# Side-chain replacements in a minibinder against Immunity protein 50

A phenylalanine on a helix of the target, Immunity protein 50 from *Selenomonas ruminantium*, lay against several strands of the starting 80-residue minibinder. All structures and binding changes described here were computed predictions, not measurements.

Target sequence: MKKDIRREYNWYNYCHKNIFIENLYGHDIPALDDVDIEYMDIKLSPNKEMVSSVQFVIRLRALPDNMPAKWRISNVNCLKIKLDVIEVDCVNIKSAATGRSAIDVYTDENNIVLRVSGAITGIIKCPLEYKQTLEDGTQLVDDKCFAITEIKGIHED

Starting binder: MKKLIKLYKKIVEKYKKKGYDPEDVSVAFAPPGSGPEDAPVAFEFDPDDPDDPDIFINPNFDPDDEDFEPKIYVYLRRRR

Predicted starting complex, target first:
């Protein structure tokens, strides 16, 4: 039997806050191969006064078995996830159709590449690592330019 | 688990005084000798219920272990 390569080729491996999704799903973290991209927010700063970024707001229909109790009470039926890509050095995006999309994440030299296919198509690139200076004595986790910035159980009609 | 909730709230308040919104601060707690990738419990702010955070617990973790002396890992969301 073929192993599910998408689960071993974990999109979250290159992702800040990946332990949150791992605790939520355990071994069954879904691939981003059939997701609803609710929207993309693209901010480009050509004069470099701000950080160029892309945010995906996506919905996953695969629910974790071990969700927070608050979500069970609220009759959650899907997950809303925000993914941020910062210090973006390449954005090539086309909105070609309606429907679902896939996001394939891999490395290329010292970059992270997000390849989007389906209703939205294109490529987004950023550096693999983001340098961050610690502000106090608490151990700060090293940031990646690719990050999970929200995980929330929601109910959709 | 009350000990960890109190510690989480102290950390959020510390960063709030530094100008971070609570929504921008996440905390993971790991055993001594472990990195953040092995943290069995993680806390996220819930803007709909500010006093009751979302808590993501590995199934193998005993939240009532009074001998758990955590290493603290703070995740700060970048402002755009």

That residue, target Phe20, met binder Ser26, Ala42, Phe56 and Tyr75. Binder aspartates paired with target Lys70 and Lys152, while the binder's fourth strand made backbone hydrogen bonds with target Gln139 and Val141. Each variant was made from, and compared with, the template: the best binder design at that point.

## p.Pro32Lys, p.Glu37Lys and p.Glu44Gln

Together, these replacements were predicted to benefit binding and were carried forward. On the binder's second strand, Glu44 had formed a salt bridge with target Lys17. Gln44 instead lay against target Phe20 and Glu150 and hydrogen-bonded to the Ile151 backbone, while binder Arg77 gained contacts. The amide, a hydrogen-bond donor, may have suited this site, although its effect was not separated from the two loop replacements.

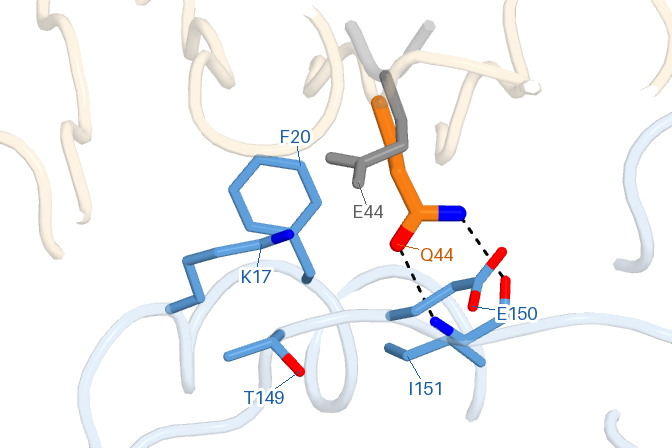
Binder p.Glu44Gln, old side chain gray and new orange, with target Lys17, Phe20, Glu150 and Ile151 in blue. Throughout, dashed lines are the polar contacts of just the one model drawn; only those that persist from model to model count as bonds in the text.

## p.Asp52Asn

This variant looked like a large step backward in predicted binding. Binder loop residue Asp52 had rested against target Lys70, sharing a backbone hydrogen bond. With asparagine, the binder could not be placed reliably. Because the side chains are similar in size, the negative charge probably mattered.

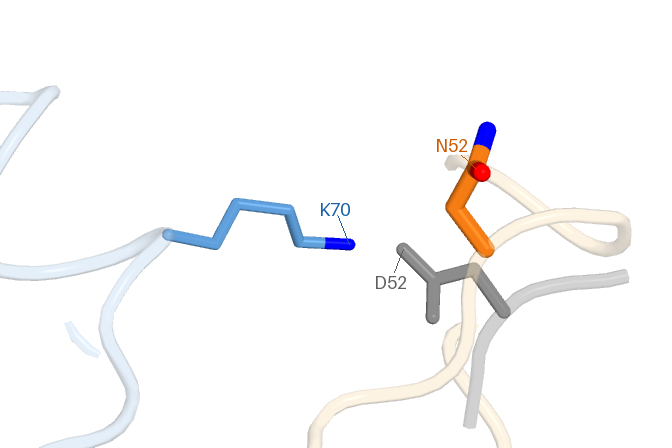
Binder p.Asp52Asn beside target Lys70.

## p.Tyr15Phe, p.Phe43Leu and p.Pro53Arg

Predicted affinity fell far below the template's. The original residues had only grazed the target: Tyr15 at the target loop around Asp136, Phe43 at target Phe20 and Pro53 at target Lys70. No dependable complex emerged, which these marginal contacts did not explain.

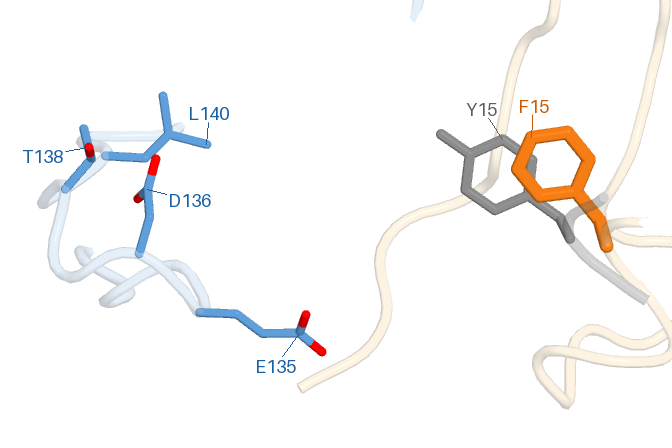
Binder p.Tyr15Phe with target Glu135, Asp136, Thr138 and Leu140.

## p.Tyr20Arg, p.Val74Trp and p.Leu76His

This combination was predicted to be highly detrimental, leaving the binding mode uncertain. Binder Tyr20 had lacked lasting target contact, but fourth-strand Val74 and Leu76 had both leaned on target Leu140. Bulky tryptophan or more polar histidine may have disturbed the backbone pairing there.

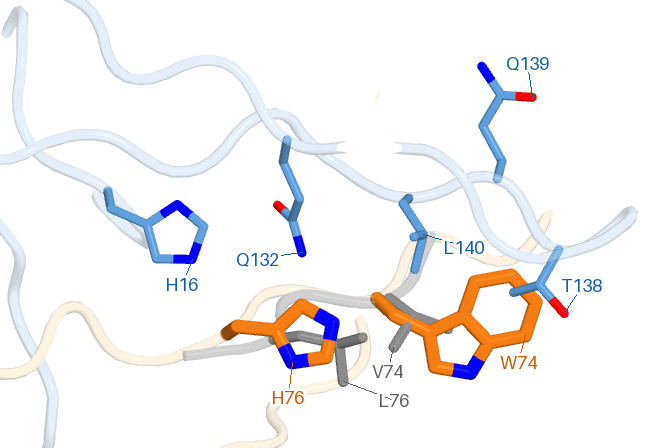
Binder p.Val74Trp and p.Leu76His, overlaid on the template's pose, near target Thr138, Gln139 and Leu140.

## p.Pro40Val, p.Phe43Leu and p.Gln44Asn

In the prediction, this variant was a step backward. Binder positions 40 and 43 remained peripheral. Asn44 kept target Phe20 and hydrogen-bonded to target Lys17, but lost target Glu150 and the Ile151 backbone, perhaps because it is shorter than glutamine. Backbone hydrogen bonds with target Asn23 also disappeared.

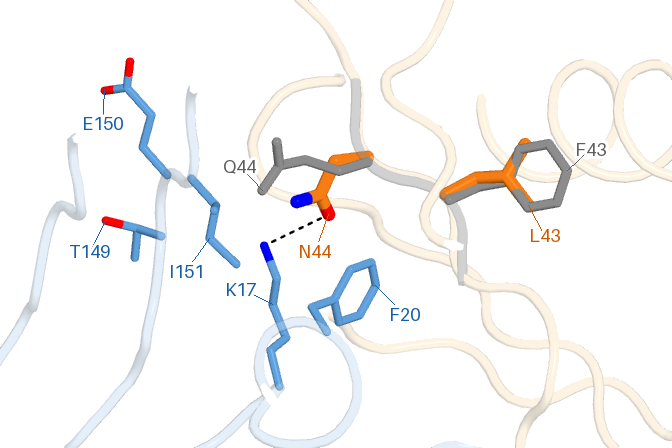
Binder p.Gln44Asn and p.Phe43Leu with target Lys17, Phe20, Glu150 and Ile151.

## p.Tyr20Ser, p.Ser26Gln and p.Ile55Val

Computed affinity dropped sharply, and the binder had no reliable placement. First-strand Ser26 had hydrogen-bonded to target Lys17 and fitted against target Phe20, where glutamine may have been too large. Binder Tyr20 and Ile55 had little or no target contact, but their replacement could have affected the fold.

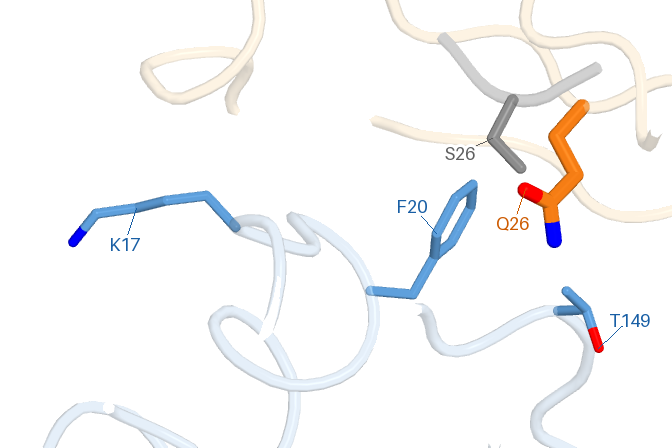
Binder p.Ser26Gln with target Lys17, Phe20 and Thr149.

## p.Tyr15Phe

Applied alone, this replacement was predicted to be neutral, and the template was retained. On the binder's helix, Tyr15 had brushed the target loop around Asp136, whereas Phe15 settled against target Thr138. The hydroxyl appeared dispensable.

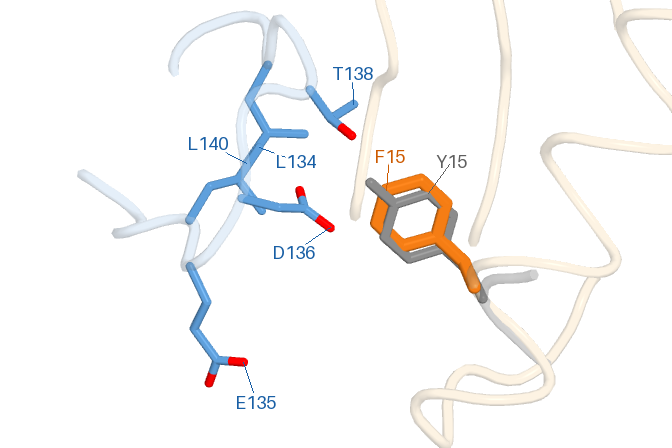
Binder p.Tyr15Phe with target Leu134, Asp136, Thr138 and Leu140.

## p.Pro53Val

This variant looked like a setback for modelled binding. Binder Pro53 had only skimmed target Lys70. Val53 gained a backbone hydrogen bond with it, but binder Asp52 lost its own, and Gln44 lost contact with target Glu150. Proline may have held the loop in a shape that new contacts elsewhere could not make up for.

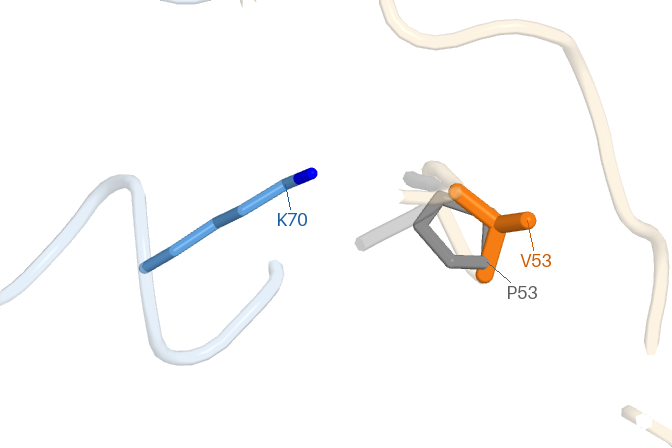
Binder p.Pro53Val beside target Lys70.

## p.Lys10Glu, p.Tyr15Phe and p.Ala42Leu

Predicted affinity improved greatly, and this variant became the template. On the second strand, Ala42 had reached only target Phe20, whereas Leu42 also met target Ile19 and Asn23. Binder Glu10 made no lasting target contact and Phe15 only faint ones. Fuller coverage of the target helix was a plausible cause, though this variant did not isolate it.

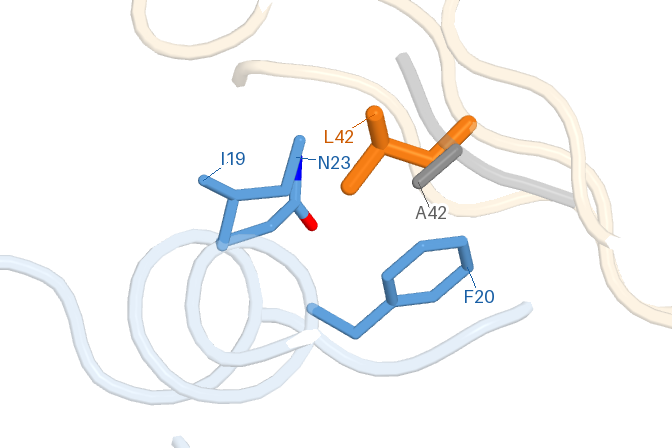
Binder p.Ala42Leu with target Ile19, Phe20 and Asn23.

## p.Lys37Leu, p.Phe43Met and p.Asp52Gln

These replacements were predicted to harm binding severely. Binder Leu37 lost the loop's salt bridge with target Glu22, Met43 stayed peripheral, and uncharged Gln52 kept only the backbone hydrogen bond with target Lys70. The binder shifted, losing contacts with target Lys17 and Asp136. Weaker charge pairing may have contributed.

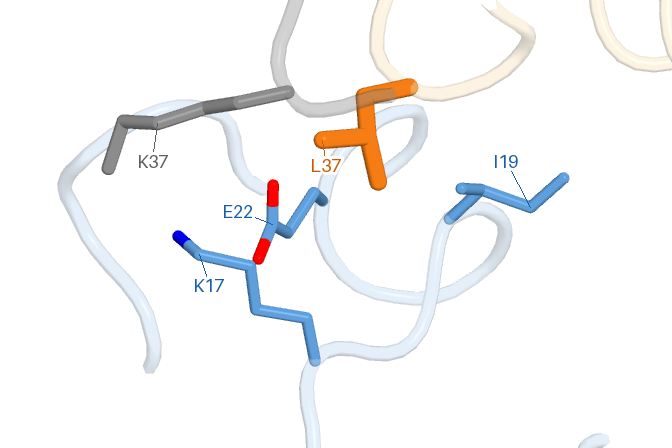
Binder p.Lys37Leu with target Lys17, Ile19 and Glu22.

## p.Leu42Tyr, p.Asp54Asn and p.Phe56Lys

The prediction showed a major setback, with no trustworthy complex. On the third strand, Phe56 had nestled among target Phe20, Asn23, Leu24, Pro68 and Trp71, and Asp54 had paired with target Lys70. Burying lysine, removing that salt bridge or crowding the target helix with Tyr42 could each have been costly.

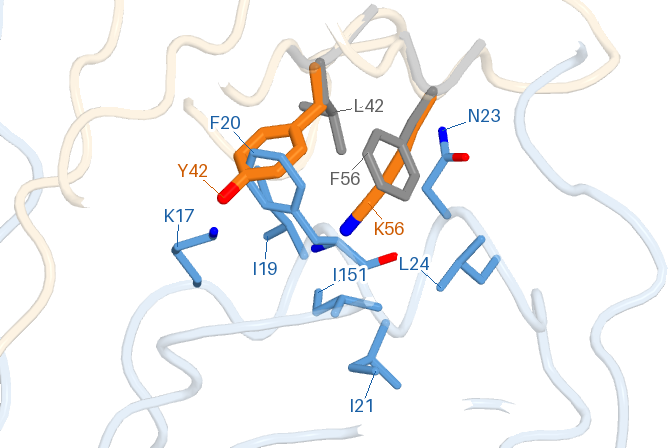
Binder p.Phe56Lys and p.Leu42Tyr, overlaid on the template's pose, near target Ile19, Phe20, Asn23 and Leu24.

## p.Phe43His, p.Asp48Lys and p.Asp54Asn

Expected affinity was greatly diminished, and the binder's position was unresolved. Binder Asp48 and Asp54 had formed salt bridges with target Lys152 and Lys70, respectively, while Phe43 had made little contact. Reversing one charge and removing another probably suited this basic patch poorly.

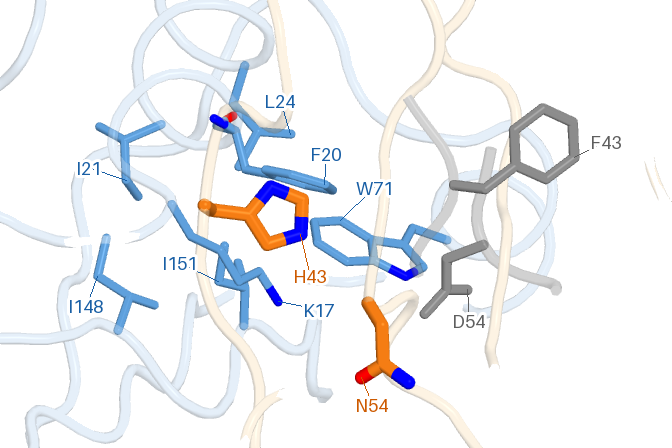
Binder p.Asp54Asn and p.Phe43His, overlaid on the template's pose, near target Phe20, Leu24 and Trp71.

## p.Phe56Tyr

On its own, this replacement was predicted to be strongly detrimental, and no convincing complex formed. Tyrosine added only a hydroxyl to binder Phe56. The largely nonpolar pocket around target Phe20, Leu24, Pro68 and Trp71 may have offered it neither room nor a hydrogen-bond partner.

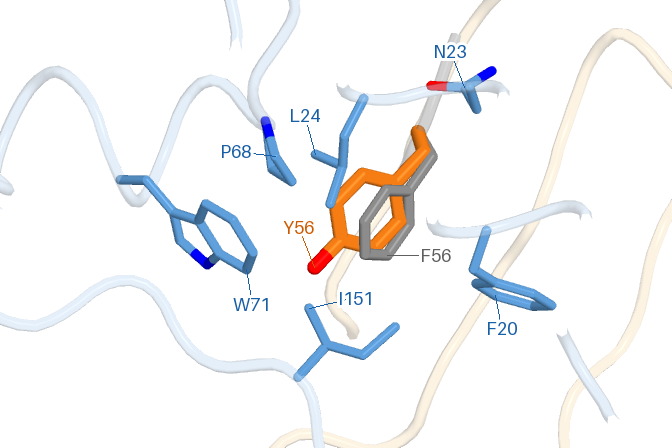
Binder p.Phe56Tyr, overlaid on the template's pose, among target Phe20, Leu24, Pro68 and Trp71.

## p.Lys14Gln

This variant looked far worse in predicted binding and could not be positioned with confidence. Lys14, on the binder's helix, had formed a salt bridge with target Asp136. Glutamine is polar but uncharged, suggesting that the charge helped secure this target loop.

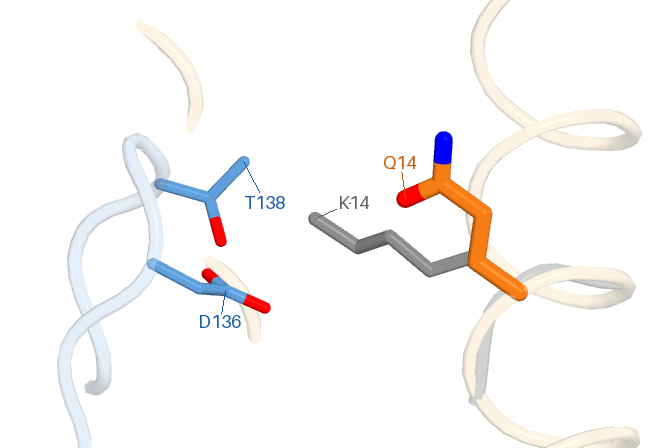
Binder p.Lys14Gln, overlaid on the template's pose, near target Asp136 and Thr138.

## p.Lys37Gly, p.Leu42Ala and p.Gln44Glu

Modelled affinity declined steeply. Binder Gly37 lost the salt bridge with target Glu22, and Ala42 reached only target Phe20. Glu44 regained its salt bridge with target Lys17 but lost the hydrogen bond to the target Ile151 backbone, and binder Arg77 shed contacts. Several earlier gains were thus undone together.

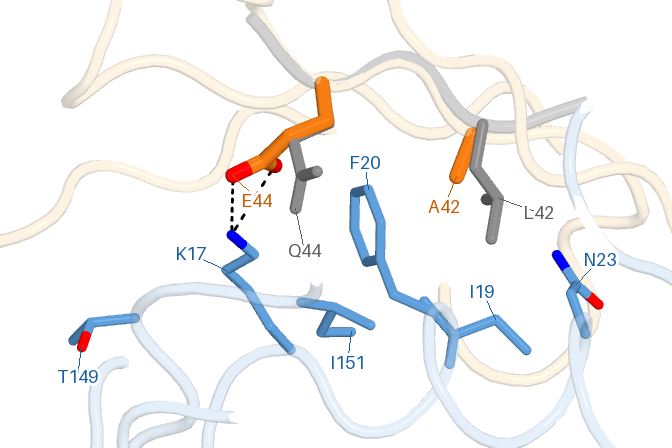
Binder p.Gln44Glu and p.Leu42Ala with target Lys17, Ile19, Phe20, Asn23 and Ile151.

## p.Lys71Asp

This replacement was predicted to benefit binding and joined the template. Fourth-strand Lys71 had made only glancing contact with target Gln139, and Asp71 had no persistent target partner. The contacts did not explain the gain.

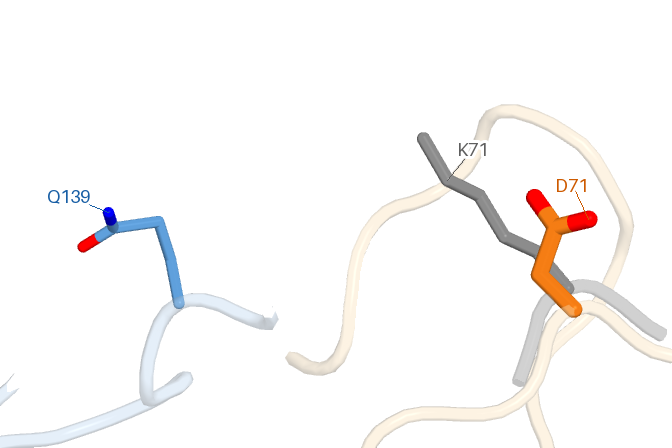
Binder p.Lys71Asp near target Gln139.

## p.Leu42Val

The variant looked like a large step backward in computed binding, with no well-defined placement. Valine is hydrophobic but shorter than leucine and branched nearer the backbone, so it probably could not span target Ile19, Phe20 and Asn23. Lost reach alone did not explain why alanine had allowed a defined complex.

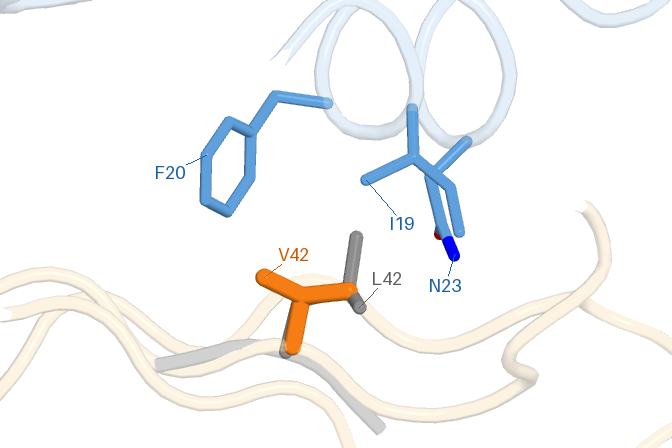
Binder p.Leu42Val with target Ile19, Phe20 and Asn23.

## p.Ile55Ala, p.Phe56Tyr and p.Arg79Tyr

Predicted affinity was far lower, and the complex was again uncertain. Binder Ile55 had lightly touched target Pro68, as Arg79 had target Gln55 and Asp84. Because p.Phe56Tyr had already been very damaging alone, it may have sufficed here.

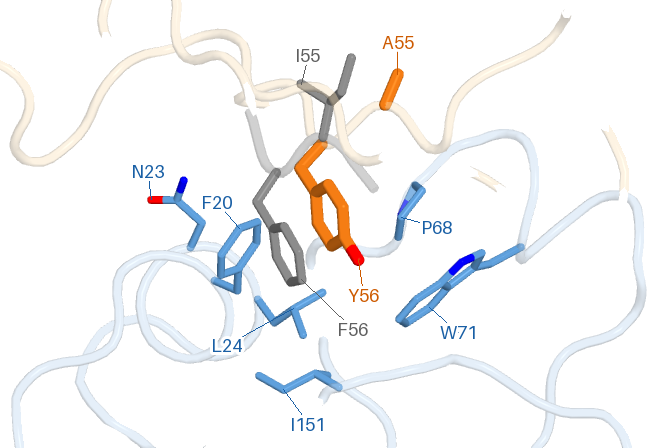
Binder p.Phe56Tyr and p.Ile55Ala, overlaid on the template's pose, near target Phe20, Leu24, Pro68 and Trp71.

## p.Leu42Ser

Applied to the template, this replacement was predicted to weaken binding greatly. Binder Ser42 kept target Phe20 but lost target Ile19 and Asn23, and salt bridges with target Glu22 and Lys70 disappeared elsewhere. A small polar side chain apparently could not supply leucine's coverage of the helix.

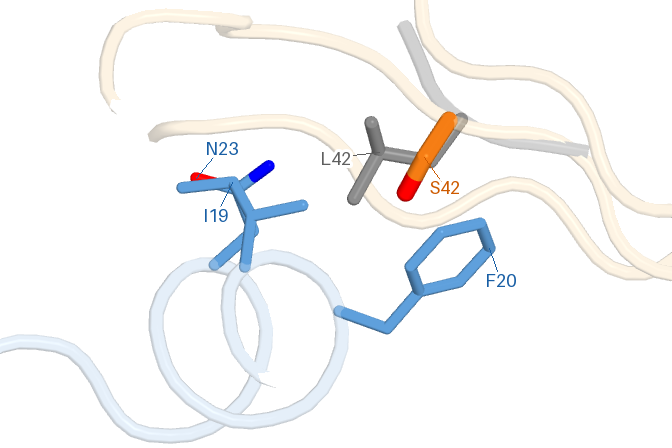
Binder p.Leu42Ser with target Ile19, Phe20 and Asn23.

## The final design and the target's preferences

The best design was the template completed by p.Lys71Asp, which also carried p.Lys10Glu, p.Tyr15Phe, p.Pro32Lys, p.Glu37Lys, p.Ala42Leu and p.Glu44Gln. It was predicted to bind far better than the starting binder, with a confidently modelled interface.

Final binder: MKKLIKLYKEIVEKFKKKGYDPEDVSVAFAPKGSGPKDAPVLFQFDPDDPDDPDIFINPNFDPDDEDFEPDIYVYLRRRR

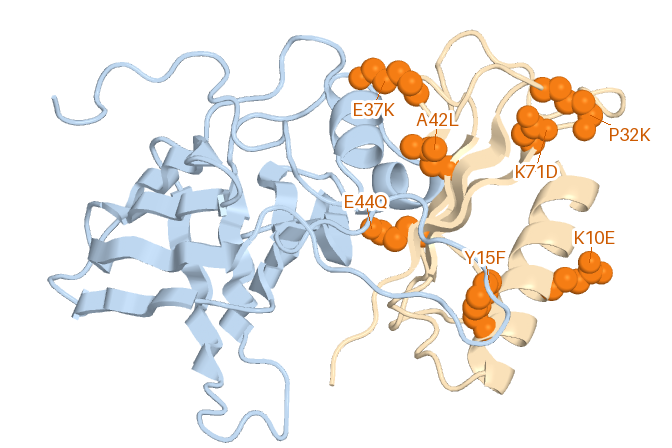
The final complex, with the target pale blue, the binder pale orange and side chains that differ from the start as orange spheres.

The predictions favored a closely fitted nonpolar center around target Phe20, with leucine at binder position 42 and phenylalanine at 56. Beside it, the best design kept a small serine at 26 and a glutamine at 44 that reached the target Ile151 backbone, although neither position was tested alone. Binder Tyr73, Tyr75, Leu76 and Arg77 extended the interface along and beyond the fourth strand.

Around this center, the predictions favored complementary charges: binder Lys14 and Lys18 facing target Asp136, binder Lys37 facing target Glu22, and binder aspartates 46, 49, 52 and 54 near the target's Lys70 and Lys152 patch. Single replacements supported this directly only at 14 and 52. The predictions argued against neutralizing those charges, replacing binder Pro53, shortening Leu42 or adding polarity to Phe56, even through seemingly conservative replacements.